Target, a spore coat protein (possibly just one domain of it): MNEKDMVNDYLAGLNASLTSYANYIAQSDNEQLHQTLIQIRNQDEARQRNMYEYAKQKSYYKPAAPANPMIVQQLKSQLSAE

Starting antibody Fv: VH: DVQLQESGPSLVKPSQTLSLTCSVTGDSITSDRWSWIRKFPGNRLEYMGFVNTDGSTTYNPSLKSRISITRDTSKNQYYLDLNSVTTEDTATYYCANVFGEYWGQGTLVTVSA VL: DIVLTQSPATLSVTPGNSVSLSCRASQSVADALHWYQQKSHESPRLLIKYVMFRESGIPSRFSGSGSGTDFTLSINSVETEDFGMYFCQQSYTNPKTFGGGTKLEIK

Here is the predicted structure of the unmutated complex.
């Protein structure tokens, strides 16, 4: 009954689906299957994005733990050295 | 509890600006996104636009040259200005939060000479 | 603009019977489809958000289903307080749009 839990369960299902399709797409060789998997993945991405934005605005979705600011700055420096 | 109430004139002449106020109680106007929605005779609903928590706005393109939505955080109010109205702007105007959880009672605005 | 087509326009029902209301989108709206009820002289009331999540305080006789372009609001065992207008609304693209409505009335 808690909306937060229902939304997060739905998002978890979508996230798992997207991960699975990424693997299936990478391993597919049949062209028709490959394109079908891409289309299904794109539909689930749209669903995930809309629900994620809702969850974010309601403060339901718990983002990944904040990274240590020193580590973040170190990574940014490494990426910008180019 | 969050409550919204529209206020403003019930009659506006063509070519004038329709100006409405939504008064919000029970929550800070900066903690949500707030919209204006109107219902025409014949039960057609139109989403006019909204103001985001950061004060930026998103407008229905059919209205974008005529519509302005603003807010006053010190009064906990937000506003609709619709310029150059015609009789086709006659409708019941609602304020609501964007997710549609809270609505005002609606105010009928008639545009007539 | 995404057009939402609701059918039927009017639905007459005896209390205690069940009904289904249809909303069809002119293009995919993913799951960003919501249902509102509006009774005479009242403001719209959010019933169902994101296809299937009932708003707090909405009786369990209301349920939603569908995905993409075809959506359904179901009301099991209609009660006298359920009569009024029902609108679907999409929030997938700007402008957000409403359907034309279905009037649920007593038979």
């Amino acid at each position: 009954m808690n909306e937060k839990d229902m939304v997060n369960d739905y998002l978890a299902g979508l996230n798992a689906s997207l991960t699975s399709y990424a693997n299936y797409i990478a391993q597919s060789d049949n062209e028709q299957l490959h394109q079908t998997l891409i289309q299904i993945r794109n539909q689930d991405e749209a669903r995930q994005r809309n629900m994620y934005e809702y969850a974010k605005q309601k403060s339901y979705y718990k983002p990944a733990a904040p990274a240590n600011p020193m580590i973040v700055q170190q990574l940014k420096s490494q990426l910008s050295a180019e | 509890d969050v409550q919204l109430q529209e206020s403003g004139p019930s009659l506006v002449k063509p070519s004038q600006t329709l100006s409405l106020t939504c008064s919000v109680t029970g929550d800070s106007i900066t903690s949500d996104r707030w919209s204006w929605i109107r219902k025409f005779p014949g039960n057609r609903l139109e989403y006019m636009g909204f103001v985001n928590t950061d004060g930026s706005t998103t407008y229905n393109p059919s209205l974008k040259s005529r519509i302005s939505i603003t807010r006053d955080t010190s009064k906990n109010q937000y506003y609709l200005d619709l310029n150059s109205v015609t009789t086709e702007d006659t409708a019941t105007y609602y304020c609501a939060n964007v997710f549609g959880e809270y609505w005002g009672q609606g105010t009928l605005v008639t545009v007539s000479a | 603009d995404i057009v939402l087509t609701q059918s039927p326009a009017t639905l007459s029902v005896t209390p205690g019977n069940s009904v289904s209301l249809s909303c069809r989108a002119s293009q995919s709206v993913a799951d960003a489809l919501h249902w509102y009820q509006q009774k005479s002289h009242e403001s719209p009331r959010l019933l169902i958000k994101y296809v299937m999540f009932r708003e707090s305080g909405i009786p369990s006789r209301f349920s939603g289903s569908g995905s993409g372009t075809d959506f359904t609001l179901s009301i099991n065992s209609v009660e006298t307080e359920d009569f009024g207008m029902y609108f679907c609304q999409q929030s997938y693209t700007n402008p957000k749009t409403f359907g034309g409505g279905t009037k649920l009335e007593i038979k």

The site was a helical surface made up of target E3, M6, V7, Y10, A46, R47, N50, M51, Y54, Q57 and K58. Binder residues are marked HC (heavy chain) or LC (light chain), and numbering is sequential along each chain. All structures and binding outcomes here were computed, not measured.

At the start, the heavy chain met target Y54, Q57 and K58, while light-chain CDR-L1 sat by Y10, A46 and R47. In CDR-L2, LC Y50 lay against M51 and Y54, and LC F53 against M6, V7, Y10 and M51. Each design was compared with the template, meaning the best sequence up to that point.

The first design carried LC M52G+R54L, and predicted binding was impaired. LC M52 had packed against target Y10, while LC R54 had no steady contact. The variant could not be placed reliably. Glycine removes the packing side chain and makes a loop more flexible, which may explain the loss, but the two substitutions were not separated.

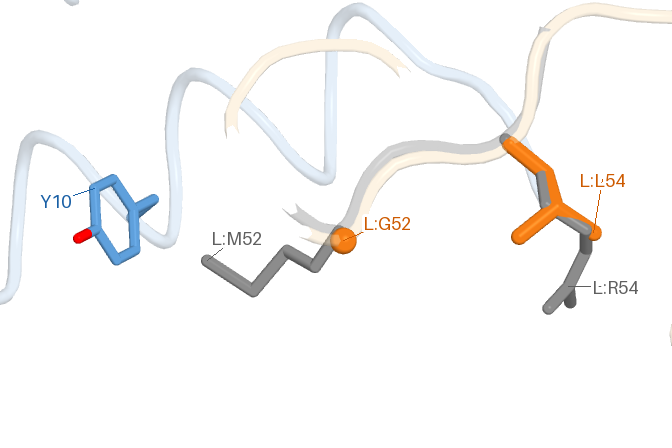
LC M52G+R54L overlaid on the template pose near target Y10, with old side chains gray, new ones orange and target residues blue. Only one of the repeated predictions is pictured each time, with dashes for its possible hydrogen bonds; the discussion ignores those that don't recur across predictions.

In the model, HC E101D+LC D31E left the binder far worse at binding. HC E101 had formed a salt bridge with target K58. LC D31 had both packed and formed a salt bridge with R47, and hydrogen-bonded to Y10. No dependable pose emerged. Both charges were preserved, so side-chain length probably mattered at one position or both.

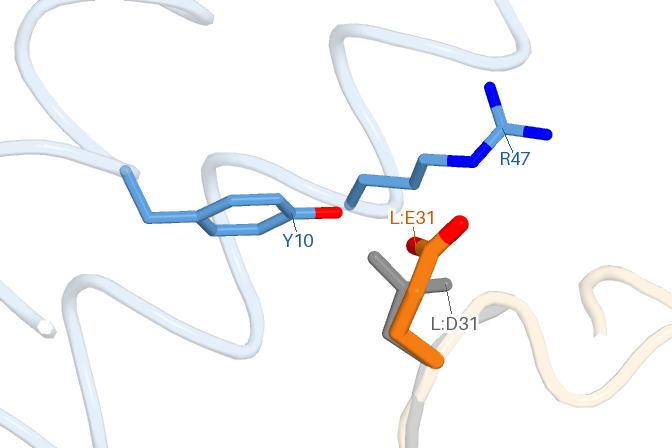
LC D31E overlaid on the template pose, with target Y10 and R47.

LC K49Q+Y50L made predicted binding weaker. Framework residue LC K49 had packed against target E3, paired with its charge and hydrogen-bonded to Y54, next to the ring of LC Y50. The new binding geometry was uncertain. Glutamine cannot form a salt bridge and leucine lacks a broad flat face, so either could have contributed.

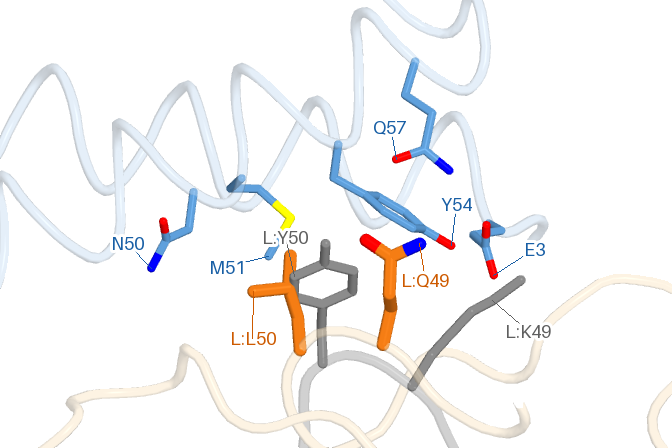
LC K49Q+Y50L with target E3, N50, M51, Y54 and Q57.

The LC A30Q form was predicted to grip the target less tightly. The alanine had rested against target A46 and R47, and the model found no convincing placement with glutamine. A longer polar side chain may not fit that close approach to the helix.

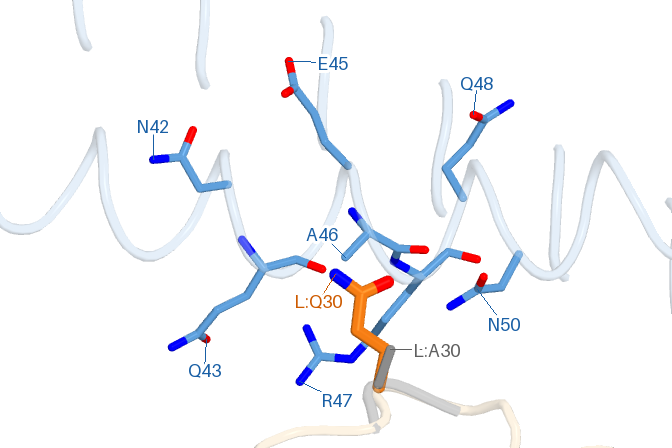
LC A30Q overlaid on the template pose, with target A46, R47 and their neighbors.

For LC K49Y+Y92T, the computed outcome was strongly negative. The first substitution removed the charge facing target E3, and the second shortened a CDR-L3 residue that only grazed A46 and N50. The pose was unresolved. Losing the lysine is a plausible cause, though threonine may share the blame.

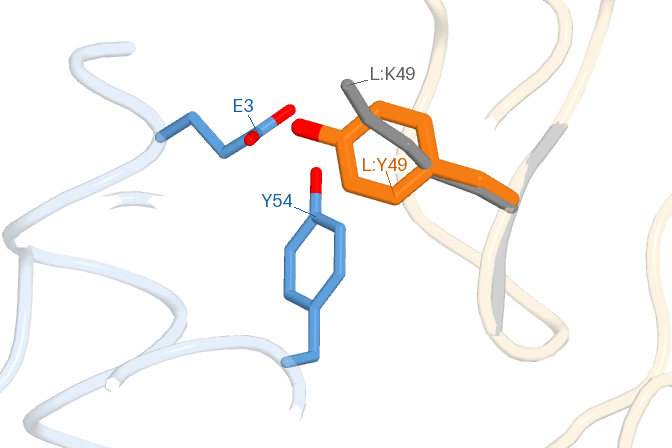
LC K49Y overlaid on the template pose, with target E3 and Y54.

Against the target, the LC Y92Q form performed better than the template in the prediction. Where tyrosine had made only glancing contact, glutamine hydrogen-bonded to target N50, a natural pairing of two amides. LC D31 also gained a hydrogen bond to N50 but lost its bond to Y10 and its salt bridge with R47, and LC A30 stopped packing on R47. Engaging N50 apparently outweighed those losses, and this became the template.

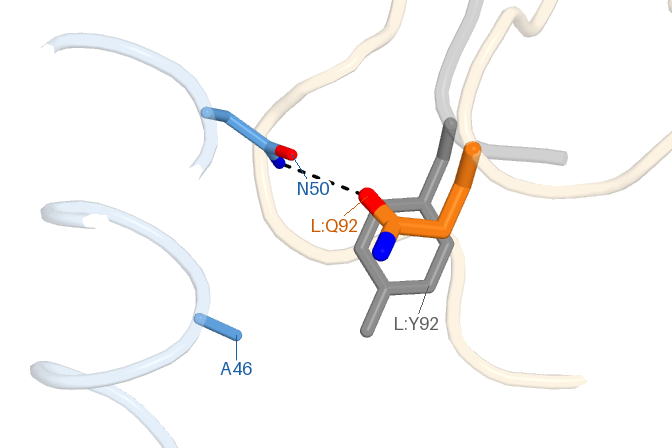
LC Y92Q with target A46 and N50.

The next design added LC Y50W, and predicted binding was enhanced. Tryptophan packed against target N50, M51 and Y54, just as tyrosine had in the template, while LC K49 lost some packing on Y54. With the partners unchanged, the likely explanation is that the larger ring covered this patch more fully. The substitution was carried forward.

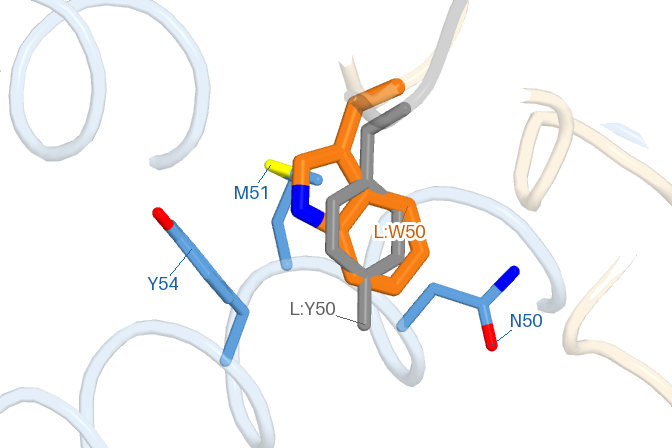
LC Y50W with target N50, M51 and Y54.

In the model, LC D31N+P95S appeared to leave the binder better at binding. Asparagine kept the packing on target R47 and the hydrogen bond to N50, regained the bond to Y10 and added one to the R47 backbone. Unlike a carboxylate, its amide can donate hydrogen bonds as well as accept them. LC A30 also gained packing on A46, and LC F53 on M6. LC 95 made no steady contact as either residue, so the asparagine is the more visible explanation, but an indirect effect of serine cannot be excluded. Both joined the template.

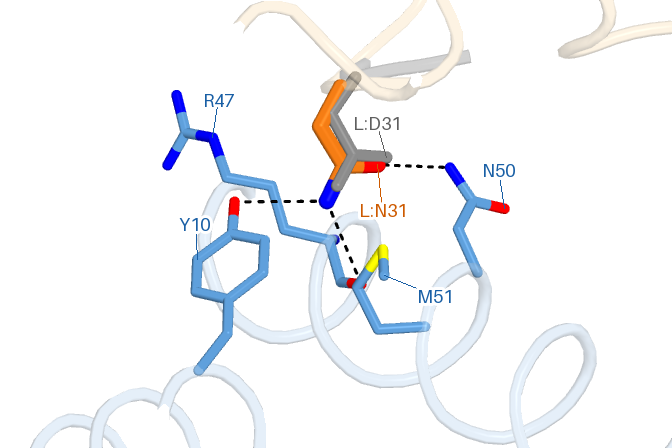
LC D31N with target Y10, R47, N50 and M51.

LC M52R made predicted binding much weaker. The methionine's packing on target Y10 was gone, and the binder adopted a different pose in which arginine merely brushed M1. Together with the earlier glycine design, this suggested that Y10 prefers a substantial nonpolar neighbor.

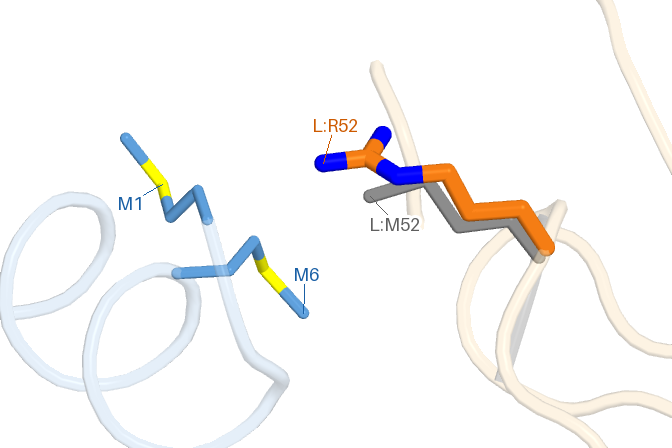
LC M52R, with the template overlaid on the variant's pose and target M1 and M6 drawn.

The LC W50V form was expected to grip far less tightly. Tryptophan had spanned target N50, M51 and Y54, and with valine no trustworthy complex was obtained. A short branched side chain probably cannot cover that surface, hydrophobic though it is.

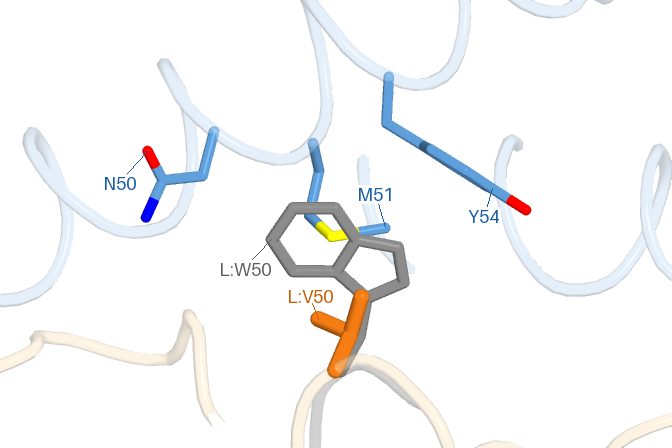
LC W50V overlaid on the template pose, with target N50, M51 and Y54.

LC A30Q+N31Y was computed to be strongly negative for binding. It replaced both the alanine against target A46 and the asparagine bonded to Y10, R47 and N50, and the binder's position became uncertain. Glutamine had already been unfavorable alone, and a bulky tyrosine would be unlikely to reproduce the amide's hydrogen bonds.

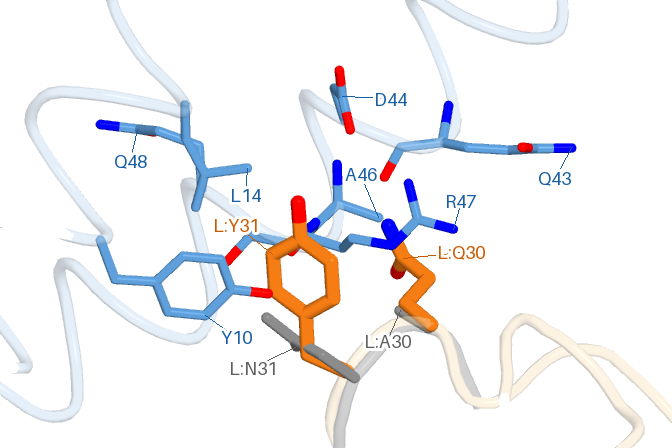
LC A30Q+N31Y overlaid on the template pose, with target Y10, A46, R47 and nearby residues.

The HC E101Y form performed far worse than the template in the prediction. This CDR-H3 glutamate had been the charged partner of target K58, and the variant gave no credible pose. A neutral ring presumably could not stand in for the ion pair.

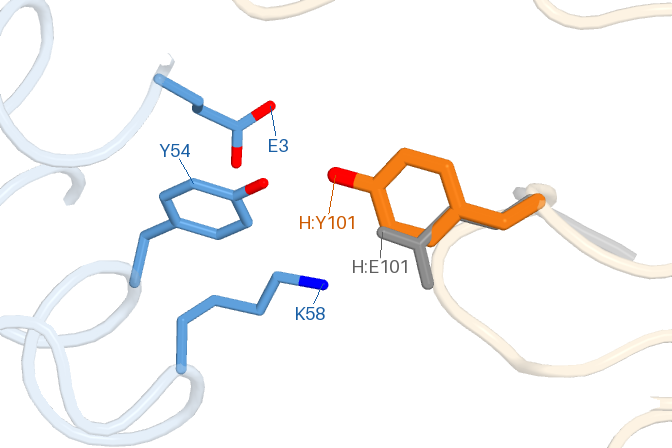
HC E101Y overlaid on the template pose, with target E3, Y54 and K58.

With HC R33G, predicted binding was severely impaired. The CDR-H1 arginine had hydrogen-bonded to target Q57, whereas glycine made no lasting contact. The drop was large for that bond alone, so the arginine may also have supported the surrounding loops.

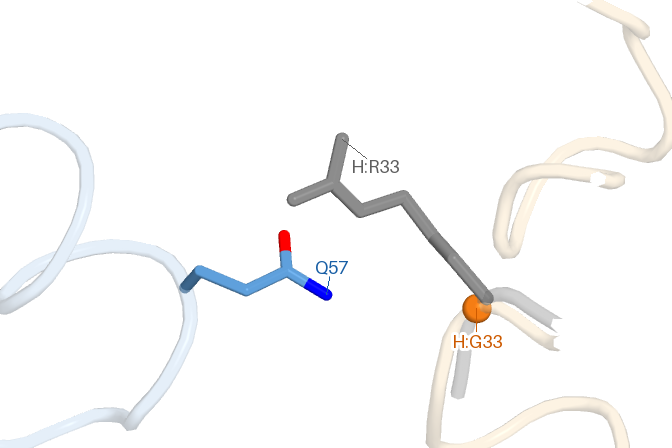
HC R33G with target Q57.

In the model, LC E55Y left the binder much worse at binding. The glutamate had sat near target E3, a like-charge pairing that might look worth removing, yet the tyrosine variant could not be positioned with confidence. The contacts do not explain this result.

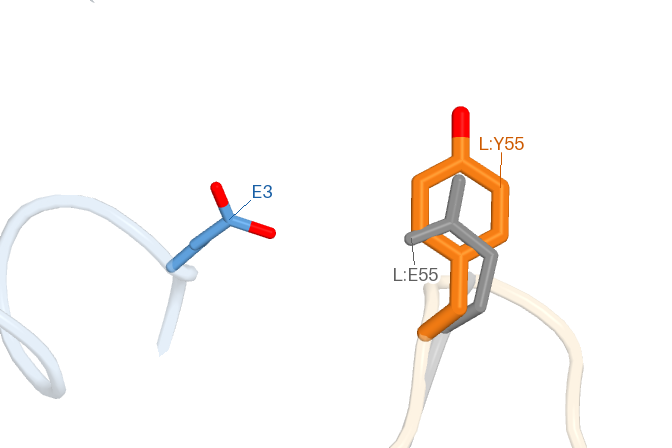
LC E55Y overlaid on the template pose, with target E3.

HC E101G made predicted binding far weaker. The salt bridge to target K58 disappeared with no steady contact in its place, the pose shifted, and HC R33 lost its bond to Q57. Since both glycine and tyrosine fared badly, bulk alone was unlikely to be the problem. The earlier paired design with aspartate hinted that reach matters along with charge.

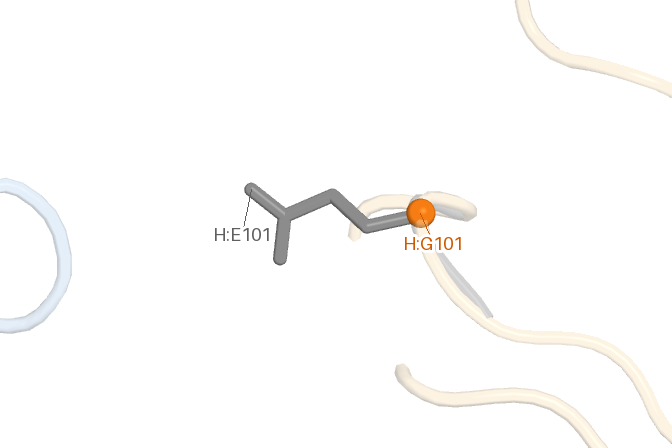
HC E101G, with the template overlaid on the variant's pose.

The HC F99W+LC W50T form was predicted to hold the target much less tightly. HC F99 had packed on target Y54, Q57 and K58, and LC W50 also lay against Y54. No reliable arrangement was found. Given the valine result, threonine could account for the loss by itself, so the effect of HC F99W remained open.

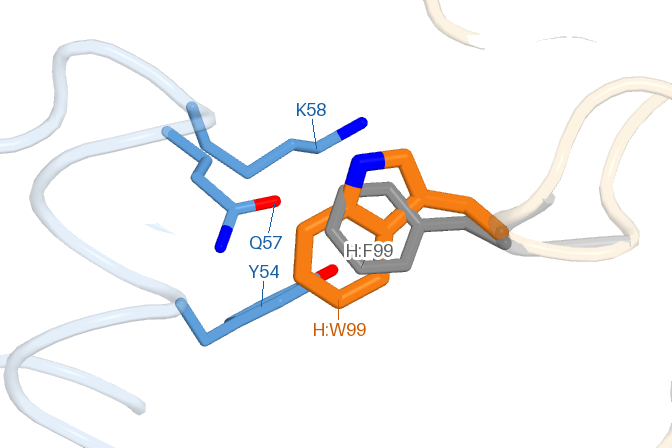
HC F99W overlaid on the template pose, with target Y54, Q57 and K58.

The best design overall carried LC D31N+Y50W+Y92Q+P95S and an unchanged heavy chain. It was predicted to bind far better than the start, with moderate confidence in the modelled interface.

Its sequence: VH: DVQLQESGPSLVKPSQTLSLTCSVTGDSITSDRWSWIRKFPGNRLEYMGFVNTDGSTTYNPSLKSRISITRDTSKNQYYLDLNSVTTEDTATYYCANVFGEYWGQGTLVTVSA VL: DIVLTQSPATLSVTPGNSVSLSCRASQSVANALHWYQQKSHESPRLLIKWVMFRESGIPSRFSGSGSGTDFTLSINSVETEDFGMYFCQQSQTNSKTFGGGTKLEIK

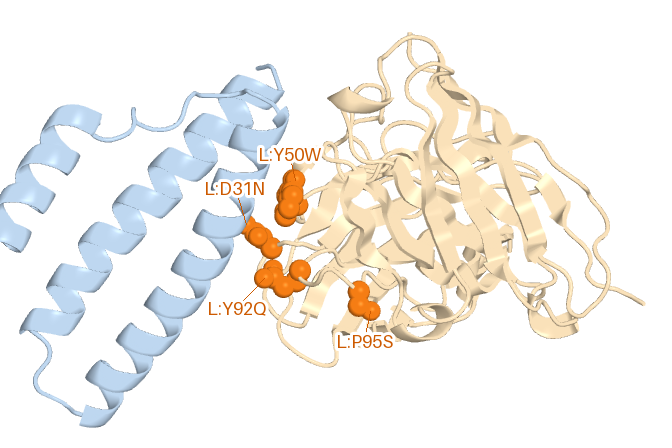
The final complex, with the target pale blue, the binder pale orange and the substituted side chains as orange spheres.

For this target, the predictions favored a large aromatic at LC 50 over target N50, M51 and Y54, with tryptophan the best tried. Around it they favored neutral amides: glutamine at LC 92 for N50, and asparagine at LC 31 (tested only alongside LC P95S) for Y10, N50 and the R47 backbone. Small alanine suited LC 30 against A46, and methionine suited LC 52 against Y10. HC E101 and HC R33 were worth keeping for K58 and Q57, as was probably LC K49 for E3 and Y54. HC F99 and LC F53 supplied aromatic packing, though neither was tested alone.

The predictions argued against small side chains at LC 50, added bulk at LC 30 and 31, arginine at LC 52, and removing the heavy chain's polar contacts. They also favored keeping LC E55 over tyrosine, despite its like-charged neighbor on the target.